# Reshaping a nanobody against a DUF86 domain-containing protein

A phenylalanine sits one residue from the end of the target sequence, a DUF86 domain-containing protein. Its aromatic ring belongs to a mostly helical site, rich in isoleucine, that faces a 126-residue nanobody.

Target: MPGNINLLTQDQDLQDILVINLTRAVQLCVDIGSHIISAANKPSPQTMGEVFTILHELGAISLDTREQLKKAIGFKNIAVHNYEAINWEIVYAICHNSLQDFLRFAQEISRYIFL

Starting nanobody: AVQLQASGGGFVQPGGSLRLSCAASGFTDRYYVDGWFRQAPGKEREFVSAILSVLGTTYYADSVKGRFTISRDNSKNTVYLQMNSLRAEDTATYYCARVELSSGRRGVPPSRFDVWGQGTQVTVSS

This is the structural model for those sequences.
Amino acid sequence: MPGNINLLTQDQDLQDILVINLTRAVQLCVDIGSHIISAANKPSPQTMGEVFTILHELGAISLDTREQLKKAIGFKNIAVHNYEAINWEIVYAICHNSLQDFLRFAQEISRYIFL
Amino acid sequence: AVQLQASGGGFVQPGGSLRLSCAASGFTDRYYVDGWFRQAPGKEREFVSAILSVLGTTYYADSVKGRFTISRDNSKNTVYLQMNSLRAEDTATYYCARVELSSGRRGVPPSRFDVWGQGTQVTVSS
């Protein structure tokens, strides 16, 4: 992965694509979670982070998944609103680790739906 | 009117393959589970496979793992069951079914599913 981070810091188009895909992944998790919360007759969440709090209370996701996806929301908000302040080494690390968190979310939600 | 229409059944020799299709129409919800079930004469309807609409996660009964593959073409609103290495015990009427996630129900029992297609017969015989 070292060669990938050097490419990321030098390629503006690649940086934009990475941020867009991360933002879409976070929004998809929020959308799926909101649907499950509505089906469970729970009050509508007021924030994206509340979605994951309620999902954990329902037993749909683990505590670790809740915390990691809340961090991904924070990153998404920073990346969307302030490209100039972003340390792209940190962006790369977050994107690399966040893929595992999205996969874990999908697995946990699927077990919850199918069990 | 919501409808599921299963097709693709037939006669096949042991070890052969068939591909079942289930075309959906009239549905508006994007969040659902599609399932395949089968029923042999004199037996209860049993779960075969399921796929989640958004996440694409798949589930299989132990008896079909590694031989059957469920997939979905969202552009055609159609779900498929590729059946390979067919055995005599796979002989059954195969049904597709759908349940919306808004139902609040979970698992893969036949009782969870609200809408059922007409069956398509699969016969595996030498």

Every structure and binding change here is computed rather than measured. Residues are numbered sequentially along each chain, not by an antibody scheme. Each step makes one or more swaps in the parent, the best nanobody so far.

## Step 1: R106L and V108T

In the nanobody's CDR3 loop, R106 hydrogen-bonds to the backbone of target Y112 and lies against target Y112 and I113, while V108 touches the target's phenylalanine, F114. In the computational screen, R106L with V108T is predicted to weaken binding greatly.

No reliable pose emerges. Losing arginine's hydrogen bond or placing a hydroxyl beside the ring could each be costly, but this step cannot separate them.

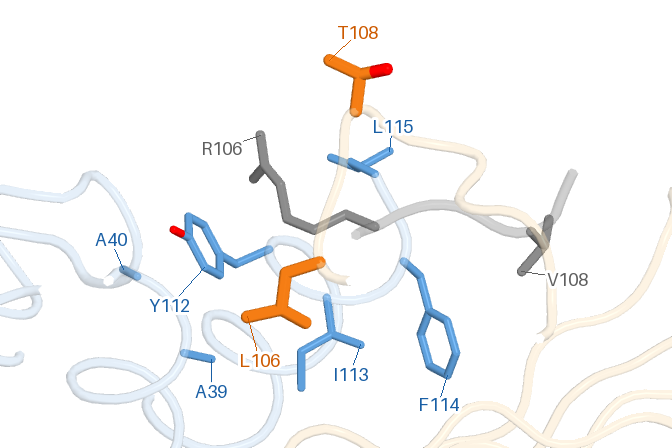
R106L and V108T, overlaid on the parent's pose near target Y112, I113 and F114, with old side chains gray, new ones orange and target residues blue. Dashes in these pictures mark polar contacts in a single prediction; the text goes by what most predictions agree on, which may be fewer bonds.

## Step 2: L101T

L101T puts a smaller, more polar residue in CDR3, where leucine meets target H35 and I113. Built into the parent, the swap loosens modelled binding sharply.

The variant cannot be placed with confidence. Threonine plausibly lacks the nonpolar reach to cover this patch.

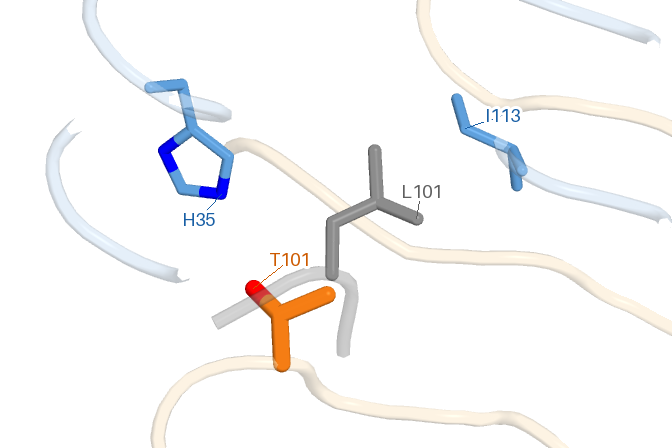
L101T, overlaid on the parent's pose beside target H35 and I113.

## Step 3: S102L

S102L enlarges a CDR3 serine that only grazes target H35 and A39. Relative to the parent, it makes the predicted interaction much weaker.

There is no dependable structure to inspect, but a lightly touching residue may still have little room to grow.

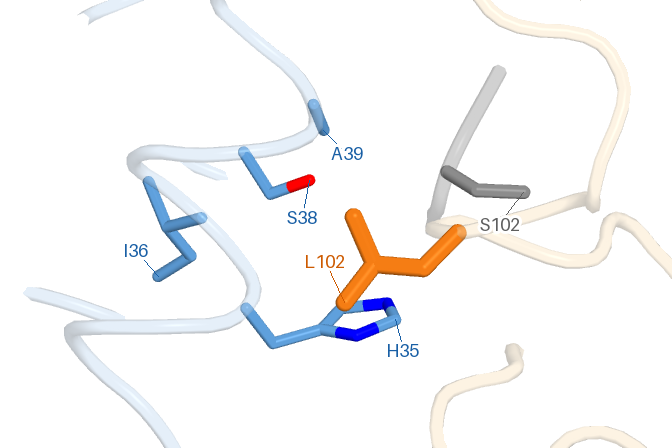
S102L, overlaid on the parent's pose near target H35, I36, S38 and A39.

## Step 4: R106V

R106V puts a short, branched side chain in place of the arginine that bonds to target Y112's backbone and leans on target I113. This swap is expected to weaken the complex severely.

The pose is uncertain. Nanobody V108 is intact this time, so replacing the arginine is enough to do harm, perhaps because valine's side chain cannot donate a hydrogen bond.

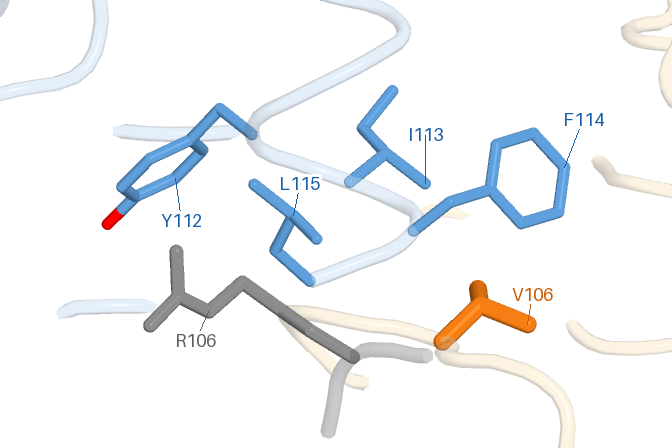
R106V beside target Y112, I113, F114 and L115.

## Step 5: R106Q

R106Q offers a neutral, polar amide where arginine meets target Y112 and I113. On this prediction, binding would be far weaker.

Again no trustworthy pose results. Glutamine can donate hydrogen bonds, which suggests that arginine's length or charge also matters.

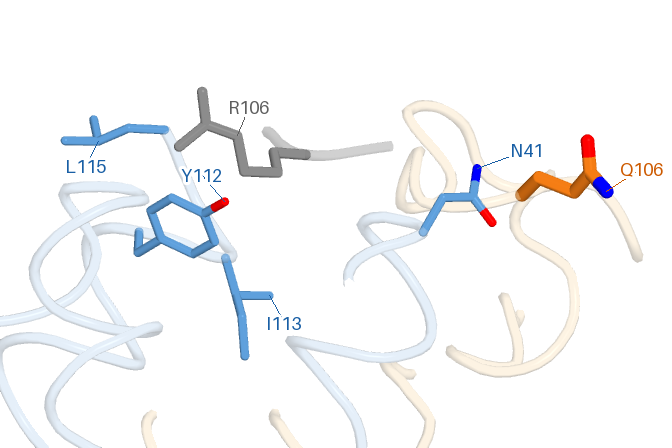
R106Q, overlaid on the parent's pose near target Y112, I113 and L115.

## Step 6: Y59E

Y59E replaces a CDR2 tyrosine resting against target F114 with glutamate. Predicted affinity goes up, and this variant becomes the parent.

E59 still touches target F114, so that contact needs no aromatic ring. Elsewhere, nanobody R30 gains a salt bridge to target D31. The nanobody also gives up L52's packing and R112's hydrogen bond with target I113, and T57's contact with target F114. The benefit may therefore come from a shift in how the whole nanobody sits.

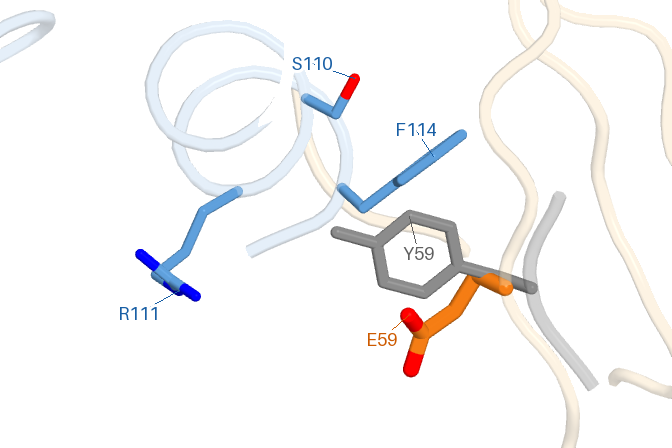
Y59E near target S110, R111 and F114.

## Step 7: S102Y

S102Y brings a large ring to the CDR3 position where serine brushes target H35 and A39. The screen predicts a large loss of binding.

No convincing pose is found. Both leucine and tyrosine fare badly here, consistent with limited space or a role for serine in shaping the loop.

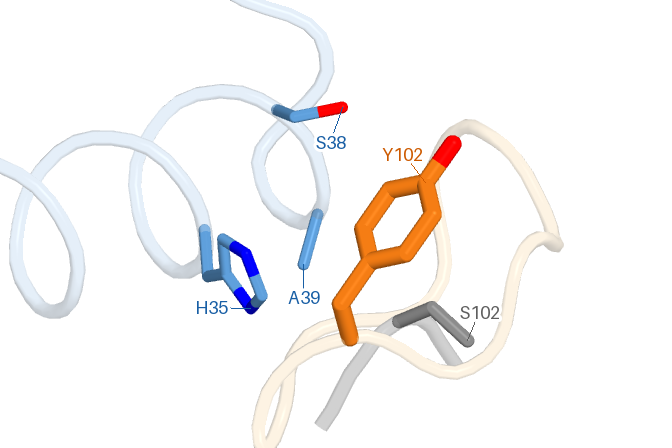
S102Y near target H35, S38 and A39.

## Step 8: R30G and A50Y

R30G removes the CDR1 side chain that pairs with target D31, and A50Y enlarges a CDR2 alanine touching target F114. Introduced into the parent, the pair is predicted to loosen binding greatly.

The new contacts cannot be assigned reliably. Glycine cannot keep the salt bridge, and tyrosine may crowd the target's ring; either or both could be responsible.

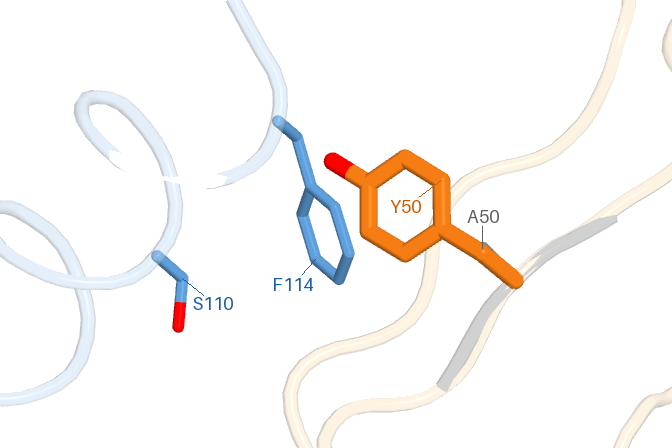
A50Y, overlaid on the parent's pose beside target S110 and F114.

## Step 9: G104P

G104P stiffens CDR3 at a glycine that skims target A39. Compared with the parent, the computed interaction is much weaker.

The model settles on no clear pose. Proline restricts backbone angles and may forbid a bend that the loop needs.

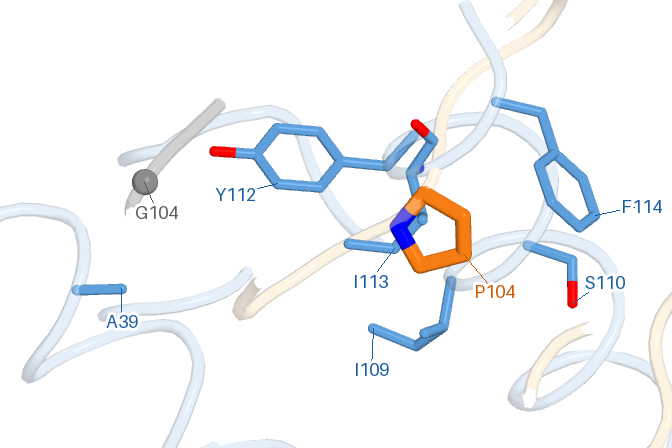
G104P, overlaid on the parent's pose near target A39, Y112 and I113.

## Step 10: P109E and R112S

P109E and R112S alter CDR3 residues that have no lasting contact with the target in the parent. Together they are expected to strengthen the complex, and both are carried forward.

Neither new residue makes a steady contact, so the contacts do not explain the gain. Altered loop flexibility or a more negative net charge might contribute.

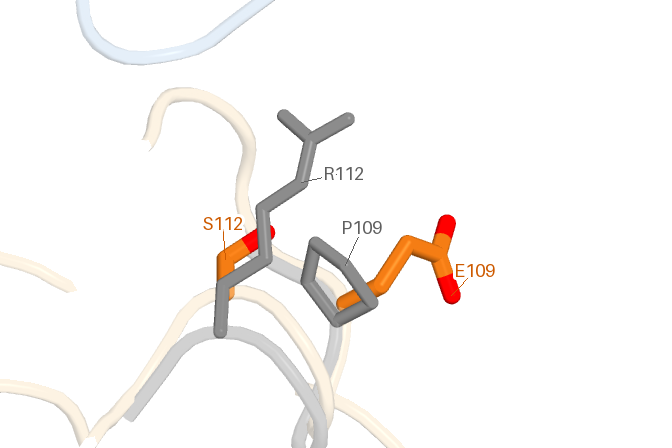
P109E and R112S, with no target residue close enough to draw.

## Step 11: Y31F and Y32R

In CDR1, Y31F removes the hydroxyl from a tyrosine that hydrogen-bonds to target D31 and rests on target D31, I32 and H35. Y32R changes a neighbor with no steady target contact. On this prediction, the pair would make binding stronger, and both swaps join the parent.

F31 keeps the ring's packing without the hydrogen bond, and R32 makes no lasting contact. Nanobody V54 moves from target L28 to I32, while nanobody L101 leaves target I32 and R30 loses its salt bridge. These polar links to target D31 thus seem dispensable, although neither swap can be credited alone.

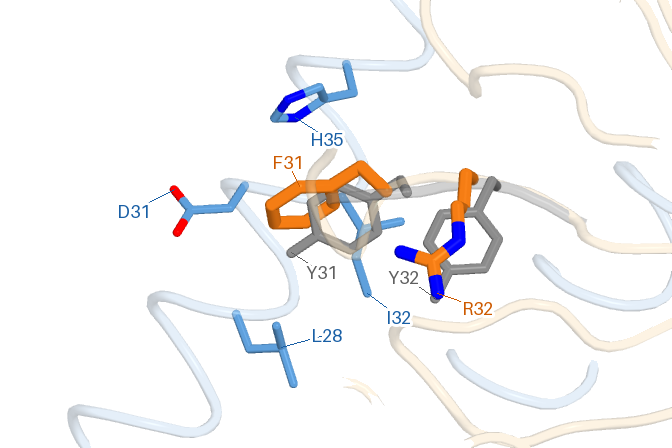
Y31F and Y32R, with target L28, D31, I32 and H35.

## Step 12: D29S and G107V

D29S changes a CDR1 aspartate that grazes target H35. G107V adds a side chain to a CDR3 glycine whose backbone hydrogen-bonds to that of target I113. Predicted affinity drops steeply.

S29 has no steady contact. V107 presses against target I113 and F114, and its backbone bond moves to F114. Nanobody R106 leaves target Y112 for L115, and nanobody L52 replaces A50 against target F114. Valine may push the loop out of register, though D29S could share the blame.

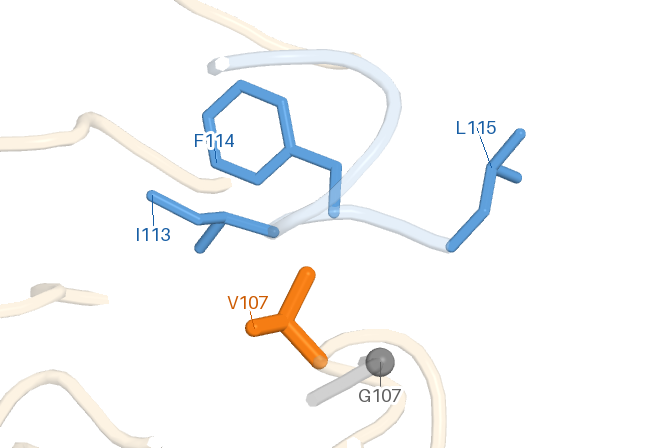
G107V beside target I113, F114 and L115.

## Step 13: E59N and G107P

E59N shortens and neutralizes the CDR2 residue touching target F114, while G107P replaces the glycine bonded to target I113's backbone. In the screen, the pair is predicted to weaken binding.

N59 keeps its contact. P107 touches target I113 and F114 but loses the backbone bond, as might be expected of a residue with no amide hydrogen. Nanobody R106 abandons target Y112 and I113 to bond with the backbone of target L115. Nanobody L52 and L101 gain contacts with target F114 and H35, respectively, apparently without compensating. Neither swap's effect is isolated.

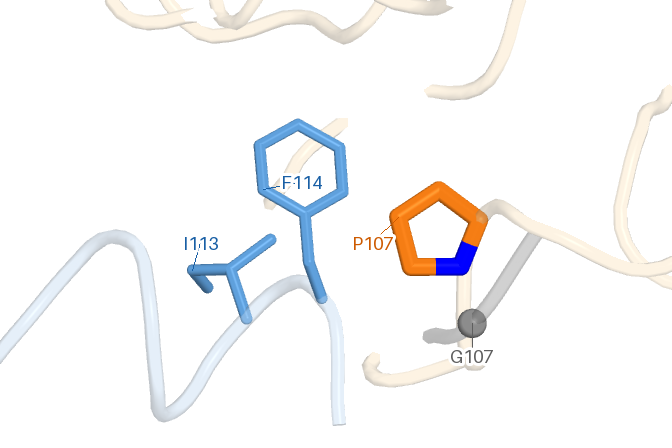
G107P near target I113 and F114, with the parent overlaid on the variant's pose.

## Step 14: L101Y

L101Y puts an aromatic ring in CDR3 where leucine sits against target I113. Placed in the parent, it loosens predicted binding greatly.

Y101 still touches target I113, and nanobody L52 gains contacts with target I113 and F114, so the contacts leave the loss unexplained. Since threonine also fares badly, leucine's size and nonpolar shape probably suit this position.

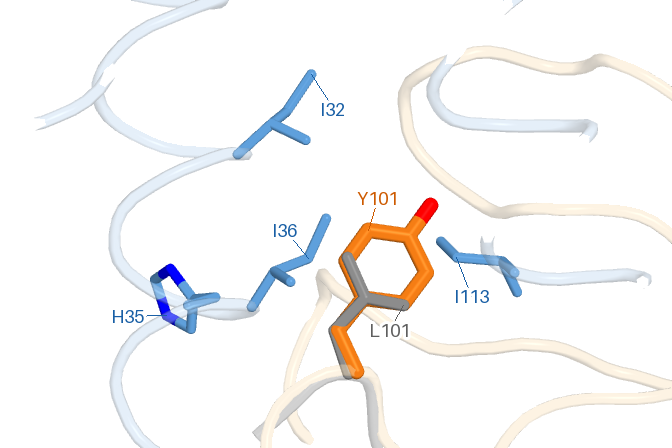
L101Y among target I32, H35, I36 and I113.

## Step 15: R106K and V108A

R106K keeps the positive charge where arginine bonds to target Y112 and lies along target Y112 and I113. V108A trims the valine touching target F114. Relative to the parent, the pair makes the modelled interaction weaker.

K106 still touches target Y112 but loses the hydrogen bond and the contact with target I113, and A108 scarcely reaches target F114. Charge alone seems unable to reproduce arginine's contacts, though the smaller alanine may also account for the loss.

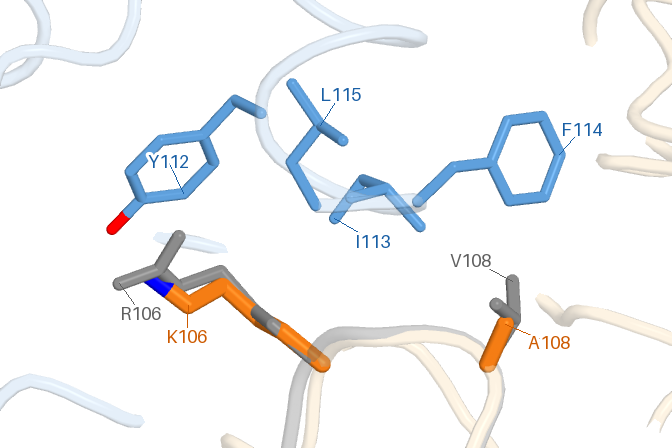
R106K and V108A near target Y112, I113, F114 and L115.

## The resulting design

The best design is the parent from step 11, carrying Y31F, Y32R, Y59E, P109E and R112S. It is predicted to bind far better than the starting nanobody, and its interface is modelled with confidence.

Final nanobody: AVQLQASGGGFVQPGGSLRLSCAASGFTDRFRVDGWFRQAPGKEREFVSAILSVLGTTEYADSVKGRFTISRDNSKNTVYLQMNSLRAEDTATYYCARVELSSGRRGVEPSSFDVWGQGTQVTVSS

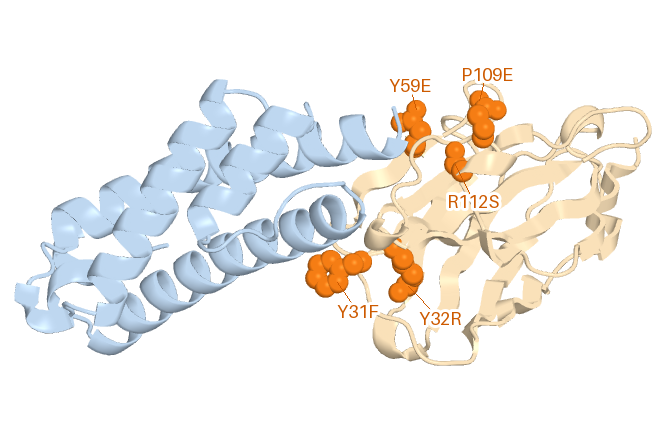
The final complex, with the target pale blue, the nanobody pale orange and side chains that differ from the start as orange spheres.

## What this target wants

The predictions favor a nanobody that combines nonpolar packing with hydrogen bonds to the backbone near the target's end. In CDR3, that means arginine at 106 to reach target Y112, glycine at 107 to pair with target I113, leucine at 101 against that same isoleucine, and valine at 108 against target F114. The evidence for nanobody positions 107 and 108 comes only from paired swaps.

In CDR2, the favored design places small A50 and acidic E59 beside target F114, with glutamate preferred over tyrosine. Its V54 and L55 cover target I32, and its T57 hydrogen-bonds to target S110, although these three are never varied. In CDR1, a ring at 31 covers target D31, I32 and H35 and appears not to need a hydroxyl.

The predictions argue against replacing nanobody R106 or L101, adding bulk at 102, or putting proline at 104. More tentatively, they disfavor larger residues at 50 and 107. Extra packing is no guarantee of stronger predicted binding, especially when it comes with displaced hydrogen bonds to the target's backbone.